Side-chain replacements in a minibinder against an ArnR1-like winged helix-turn-helix protein

The target is an archaeal ArnR1-like winged helix-turn-helix domain-containing protein, or possibly one domain of it: MRERRSKDRIIYEILKICAEGENITRVVYQANTNFTTIRVYMNLLIKNELVEVLQGYPVLYKTTQKGVAMRDQLGALYQELDDLEPP

The starting design is a minibinder of 90 residues: MSEEEEKLVRAMAELVATQARKKDKTDEEAKDFIRQMVEEYMEEYGLKIDKDKAVEVLLEAFIKLKKNPESEKLPEIAVERLIELVKESQ

Co-folded model of the target and the binder:
């Protein structure tokens, strides 16, 4: 096991990676995880209107404005939590 | 062979090249990813291709590009070999 990440960290990474639109294979690679995991979270993000699908070959997944707001809130929270950790 | 199929094989070759040039994966890790990527394209888009041969083509490109990362020819050779595999599956 190379790395353990919480669900919210994986969501945050996907929202970042997809900011300019990205195909699922590159998302899997950039998030350093597997296709099963990305499919689960991508479907969740699409259902909640945080990511939109742009048709194509391959299909692109792009973070919506709602998704950008979520990404920024998560990023701010993580920064505050990281600042609480001892040196 | 359709334009859509060509775009898909190009997308695969381009990601393999990106992965090889970044040098952040072992050959075994790359092979596992490549297999999953080929399977994903077959399942999601109905791409008809010999899976084992496609993995072999892409892994060979990965290995060669790690040794010669500035090559522009190696990704294009992989694309052409994948195109031939798609044509053989028609």
């Amino acid at each position: 096991m190379r790395e353990r990440r919480s669900k919210d960290r994986i969501i945050y990474e996907i929202l970042k990676i997809c900011a300019e639109g990205e195909n699922i294979t590159r998302v899997v690679y950039q998030a350093n995880t597997n296709f099963t995991t990305i499919r689960v979270y991508m479907n969740l993000l699409i259902k909640n209107e945080l990511v939109e699908v742009l048709q194509g070959y391959p299909v692109l997944y792009k973070t919506t404005q709602k998704g950008v707001a979520m990404r920024d809130q998560l990023g701010a929270l993580y920064q505050e939590l990281d600042d609480l950790e001892p040196p | 062979m359709s334009e859509e199929e060509e775009k898909l094989v190009r997308a695969m070759a381009e990601l393999v090249a990106t992965q090889a040039r970044k040098k952040d994966k072992t050959d075994e890790e790359a092979k596992d990813f490549i297999r999953q990527m080929v399977e994903e394209y077959m399942e999601e888009y109905g791409l008809k291709i010999d899976k084992d041969k496609a993995v072999e083509v892409l892994l060979e490109a990965f290995i060669k590009l790690k040794k010669n990362p500035e090559s522009e020819k190696l990704p294009e050779i992989a694309v052409e070999r994948l195109i031939e595999l798609v044509k053989e599956s028609q």

The site on the target has a helical part, which includes Ile24, Thr25, Arg26, Val28, Tyr29, Phe35 and Arg39, and a loop carrying Tyr57, Pro58 and Val59. The binder's first helix meets this loop with Glu4, Lys7, Leu8 and Ala11, and the helical part with Leu15, Thr18 and Gln19. Its second helix sets Phe33, Gln36, Met37, Glu40 and Tyr41 against the helical part and reaches the loop with Tyr45. All structures and binding outcomes described here come from computation rather than experiment.

The first variant changes binder tyrosine 41 to methionine and ranks far worse than the starting design. Tyr41 rests against target Thr25, whereas with methionine the binder has no reliable placement on the target. A flexible chain is probably a poor substitute for the broad, rigid ring, and tyrosine stays.

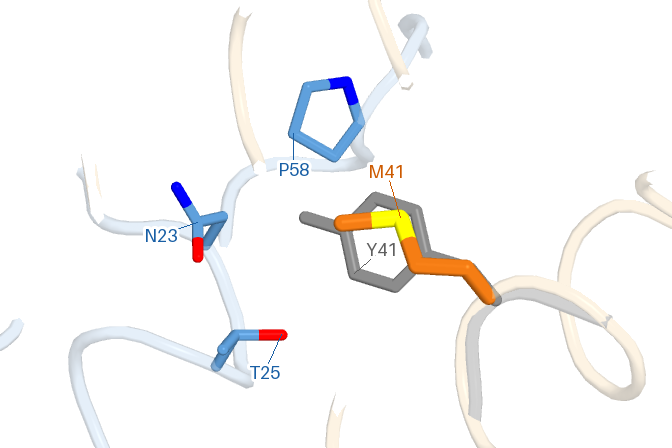
Tyrosine 41 to methionine, overlaid on the earlier pose, with the old side chain gray, the new one orange and target Asn23, Thr25 and Pro58 blue. Each close-up shows one of several predicted models, with close polar atoms joined by dashes; a bond that most other predictions lack is treated as absent in the text.

Replacing binder glutamate 4 with leucine makes predicted binding far weaker. Glu4 lies against target Tyr57, and the leucine variant yields no dependable model of the complex. Leucine could in principle also contact an aromatic ring, so this contact alone does not explain the loss.

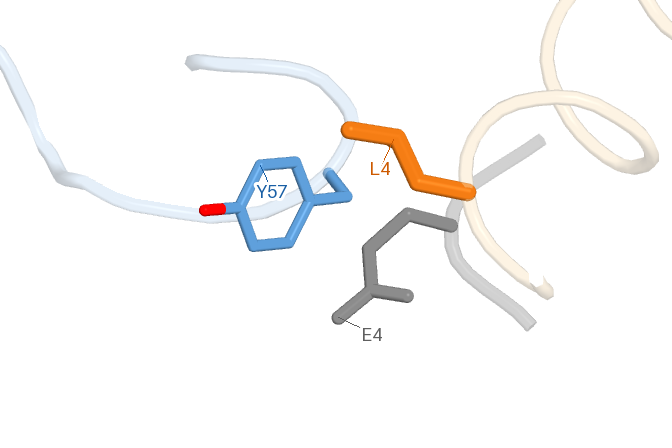
Glutamate 4 to leucine, beside target Tyr57.

With binder glutamate 40 changed to arginine, the design is expected to be a far weaker binder. Glu40 contacts target Ile24 and Phe35 and forms a salt bridge with target Arg39. The variant's position on the target is uncertain, plausibly because a long, positively charged side chain would face another arginine.

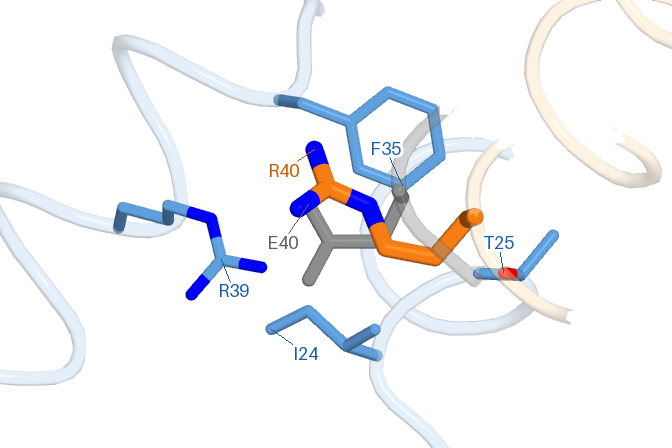
Glutamate 40 to arginine, with target Ile24, Thr25, Phe35 and Arg39.

Shortening binder glutamate 14 to aspartate improves the modelled interface. Both acidic side chains only graze target Arg26, so the contacts offer no clear reason for the gain. The Asp14 variant becomes the best design so far.

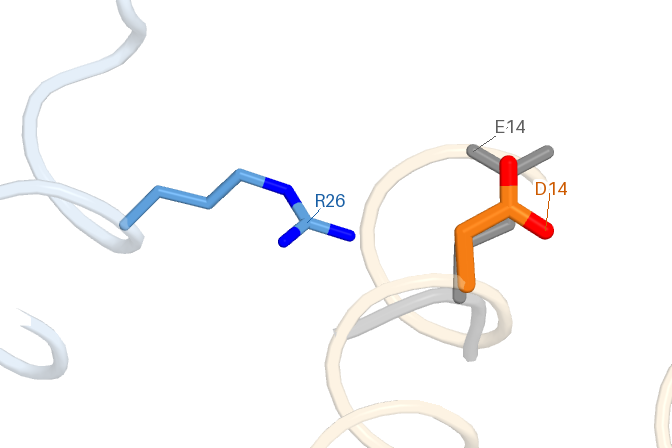
Glutamate 14 to aspartate, near target Arg26.

On this background, changing binder glutamine 36 to glycine is expected to reduce affinity sharply. Gln36 leans on target Phe35, and without it no bound arrangement is predicted with confidence. Glycine offers the ring no side chain and also tends to destabilize helices, either of which could account for the result.

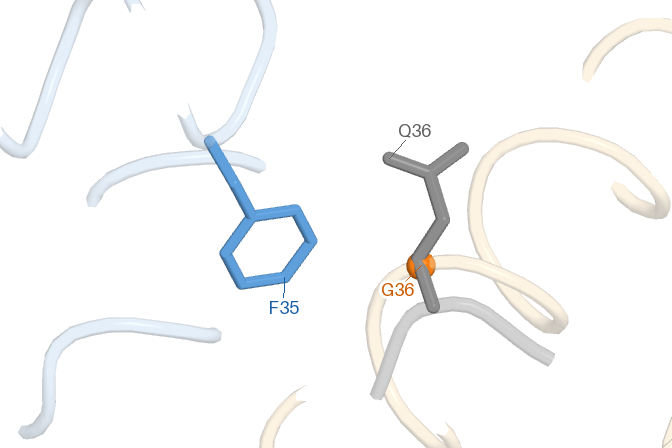
Glutamine 36 to glycine, beside target Phe35.

When binder glutamine 19 becomes methionine, predicted binding is far stronger. Both residues lie against target Tyr29, but methionine exchanges a polar amide for a pliable, sulfur-containing group well suited to aromatic rings. That better match appears to outweigh the loss of a hydrogen bond from binder Lys25 to target Asn32. Met19 joins Asp14 in the best design so far.

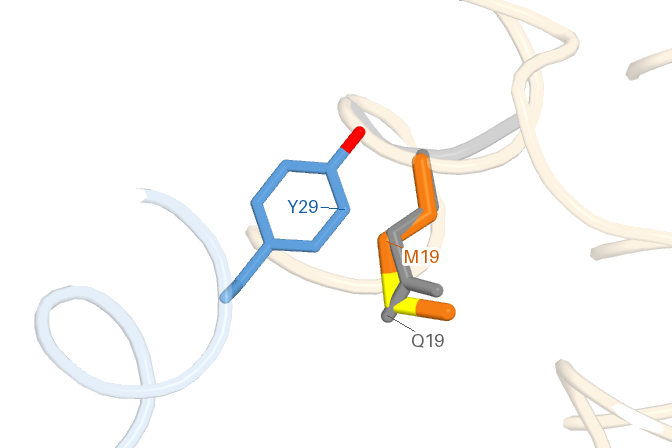
Glutamine 19 to methionine, beside target Tyr29.

A further replacement there, methionine 19 to proline, ranks far worse. Proline still touches target Tyr29, as binder Thr18 now does, but binder Leu15, Phe33 and Tyr41 lose their respective contacts with target Tyr29, Val28 and Pro58. Proline cannot donate a backbone hydrogen bond, and such scattered losses suggest that it distorts the first helix and shifts the binder. Met19 is retained.

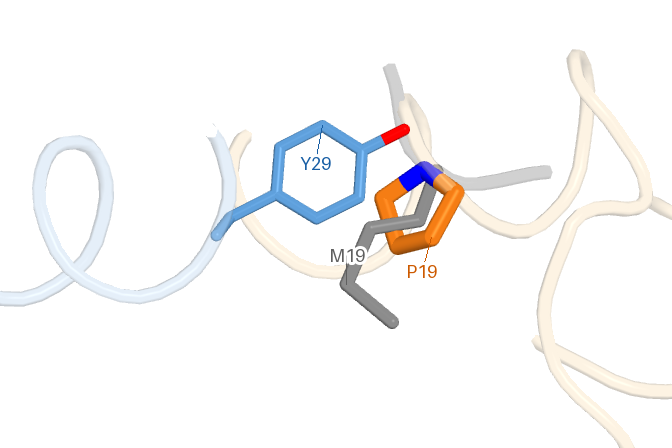
Methionine 19 to proline, with target Tyr29.

Changing binder tyrosine 45 to glycine weakens predicted binding. The tyrosine spans target Tyr57, Pro58 and Val59 and hydrogen bonds to the Val59 backbone, while glycine scarcely reaches Tyr57. Binder Thr18 also loses its hydrogen bond to target Arg26, and binder Glu40 its contact with target Phe35. A new hydrogen bond between binder Glu44 and target Tyr61 apparently does not compensate.

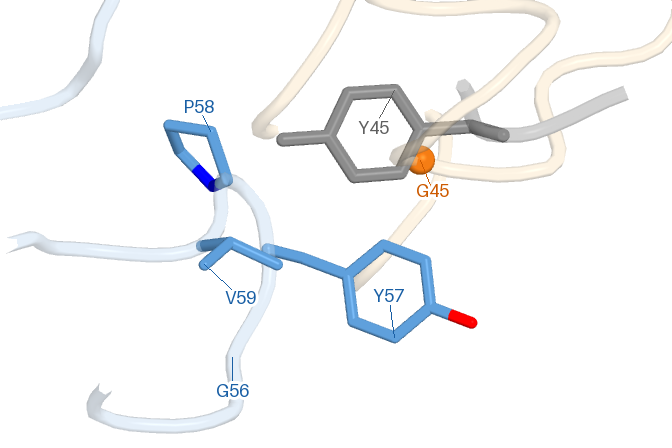
Tyrosine 45 to glycine, with target Gly56, Tyr57, Pro58 and Val59.

The replacement of binder glutamate 40 by histidine is expected to enhance affinity. Histidine gives up the salt bridge with target Arg39, keeps the contacts with target Ile24 and Phe35, and adds target Thr25. A backbone hydrogen bond also appears between binder Asp14 and target Arg26. A compact, largely neutral ring seems to suit this patch better than either charged residue, which suggests that arginine's problem goes beyond the missing salt bridge. His40 is carried forward with Asp14 and Met19.

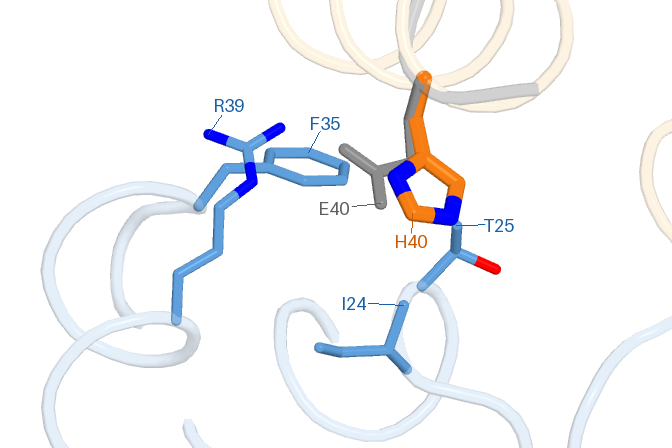
Glutamate 40 to histidine, with target Ile24, Thr25, Phe35 and Arg39.

With binder leucine 15 changed to isoleucine, the modelled interface deteriorates. Either isomer contacts target Thr25, Arg26 and Tyr29, but the surroundings of Thr25 change, as binder Phe33 gains a contact with it and binder His40 and Tyr41 lose theirs. Isoleucine branches closer to the backbone, which may disturb how the two helices fit around this threonine.

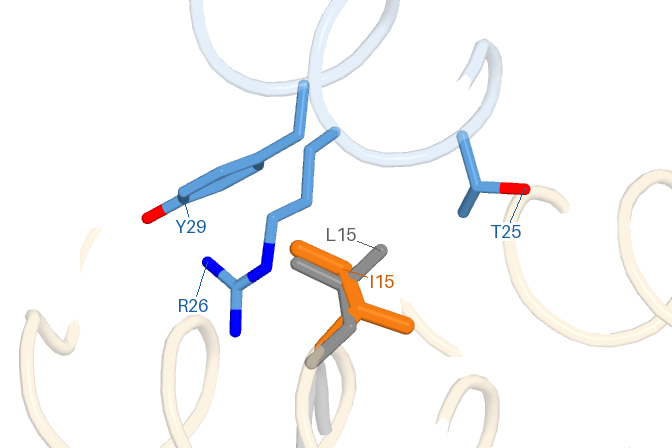
Leucine 15 to isoleucine, with target Thr25, Arg26 and Tyr29.

The variant taking binder lysine 7 to isoleucine ranks worse than the best design so far. Contact with target Tyr57 persists, but the backbone hydrogen bond between binder Asp14 and target Arg26 disappears. Lysine's long chain may lie along the ring more readily than a short, branched one, although the local contacts do not establish this.

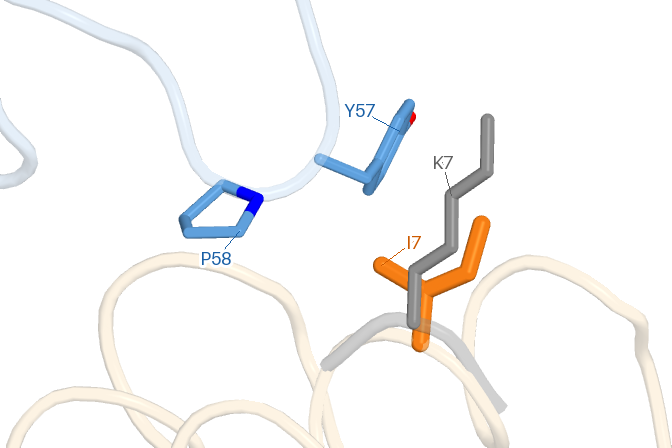
Lysine 7 to isoleucine, near target Tyr57 and Pro58.

Exchanging binder glutamine 36 for glutamate leaves predicted binding about the same. The two are nearly identical in shape, and both sit against target Phe35. Taken with the glycine variant, this suggests that having a side chain here matters more than whether it ends in an amide or an acid. Gln36 is kept.

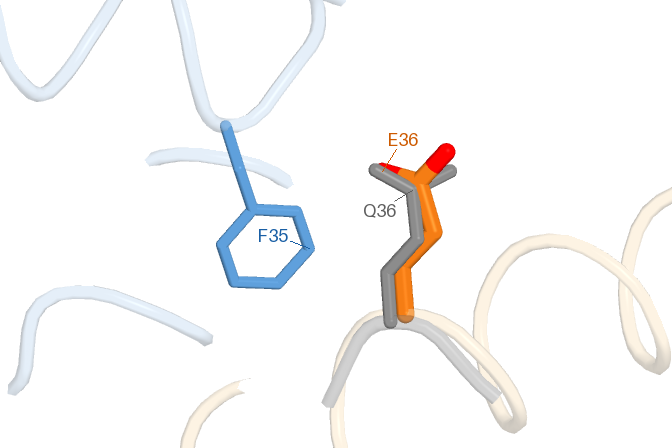
Glutamine 36 to glutamate, beside target Phe35.

Enlarging binder leucine 15 to tyrosine gives what is expected to be a far weaker binder. Tyrosine keeps target Thr25 and Arg26 but leaves target Tyr29, instead touching and hydrogen bonding to target Asn23. Binder Phe33 gains target Thr25, binder Met37 reaches target Phe35, and binder Gln36 hydrogen bonds to the Phe35 backbone. Against these gains, binder His40 and Tyr41 lose Thr25, and binder Asp14 loses its hydrogen bond to Arg26. The rearrangement around Thr25 resembles that seen with isoleucine, suggesting that new contacts cannot make up for the fit that leucine allows.

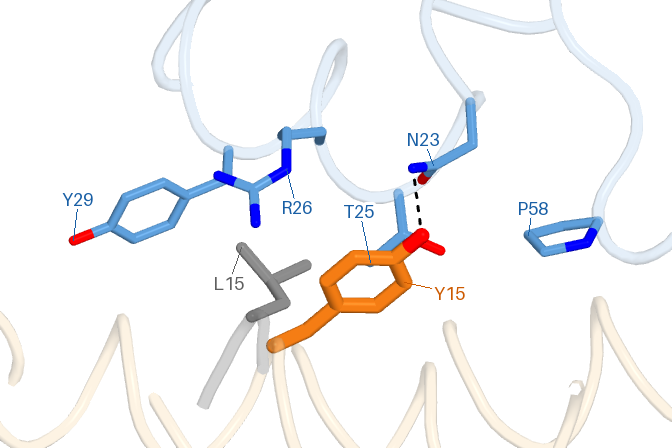
Leucine 15 to tyrosine, with target Asn23, Thr25, Arg26, Tyr29 and Pro58.

Binder tyrosine 45 to valine is a replacement expected to reduce affinity. Valine makes no consistent contact with the target, so both the packing along target Tyr57, Pro58 and Val59 and the backbone hydrogen bond are lost. Although hydrophobic, it seems, like glycine, too short to engage the loop.

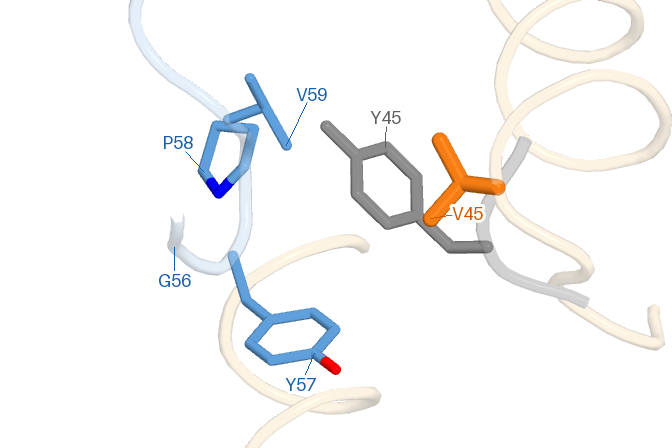
Tyrosine 45 to valine, with target Gly56, Tyr57, Pro58 and Val59.

After binder threonine 18 is changed to isoleucine, the ranking is essentially unchanged. Threonine hydrogen bonds to target Arg26, whereas isoleucine only brushes target Arg26 and Tyr29, and the hydrogen bond from binder Asp14 is lost as well. These polar links therefore appear to contribute little by themselves. Thr18 remains.

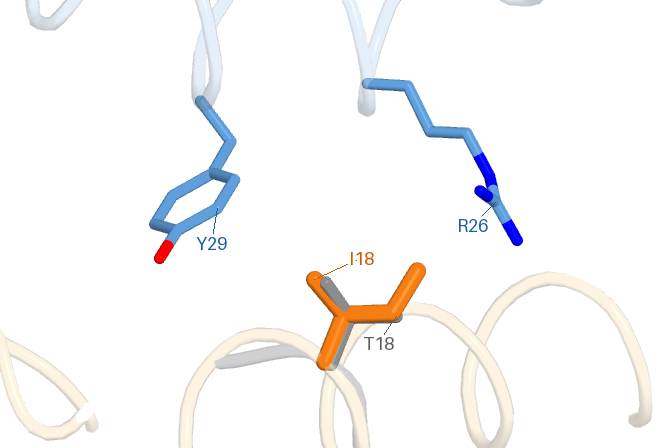
Threonine 18 to isoleucine, near target Arg26 and Tyr29.

When binder tyrosine 41 is changed to tryptophan, predicted binding is weaker. The larger ring preserves the contacts that tyrosine now makes with target Thr25 and Pro58 and adds target Asn23, but binder His40 loses touch with Thr25. Tryptophan may crowd its neighbour, and together with the methionine variant this points to a position suited to a ring of tyrosine's size.

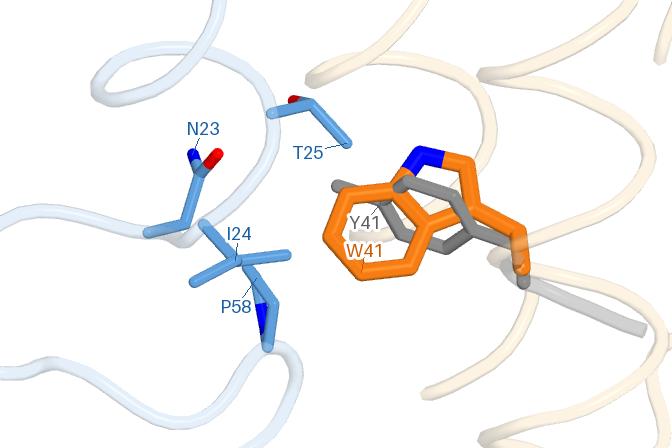
Tyrosine 41 to tryptophan, with target Asn23, Ile24, Thr25 and Pro58.

The best design overall combines glutamate 14 to aspartate, glutamine 19 to methionine and glutamate 40 to histidine. It ranks far better than the start, and its interface is predicted with confidence. Its sequence is: MSEEEEKLVRAMADLVATMARKKDKTDEEAKDFIRQMVEHYMEEYGLKIDKDKAVEVLLEAFIKLKKNPESEKLPEIAVERLIELVKESQ

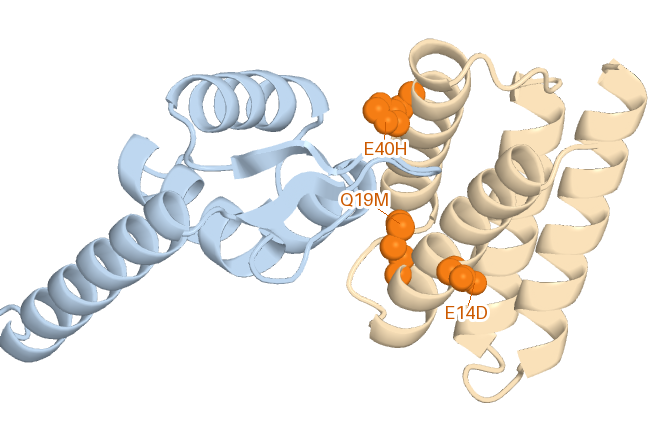
The whole final complex, with the target pale blue, the binder pale orange and the side chains that differ from the start as orange spheres.

The predictions favor a binder that covers both parts of the site with closely fitted side chains. On the helical part, they prefer methionine at binder position 19 against target Tyr29, and leucine at 15, histidine at 40 and tyrosine at 41 around target Thr25. Binder position 36 accepts glutamine or glutamate against target Phe35. At the target loop, they favor the reach and hydrogen bonding of binder Tyr45, with binder Glu4 and Lys7 beside target Tyr57. Aspartate is preferred to glutamate at binder position 14 for unclear reasons, and position 18 tolerates threonine or isoleucine. Binder Leu8, Ala11, Phe33 and Met37 supply further nonpolar contacts, though no variant tests them.

The predictions disfavor proline at binder position 19, glycine at 36, small residues at 45 and arginine at 40, opposite target Arg39. They also weigh against branched hydrophobic residues at 4 and 7, and against added bulk or altered shape at 15 and 41, where fit appears to matter more than additional contacts.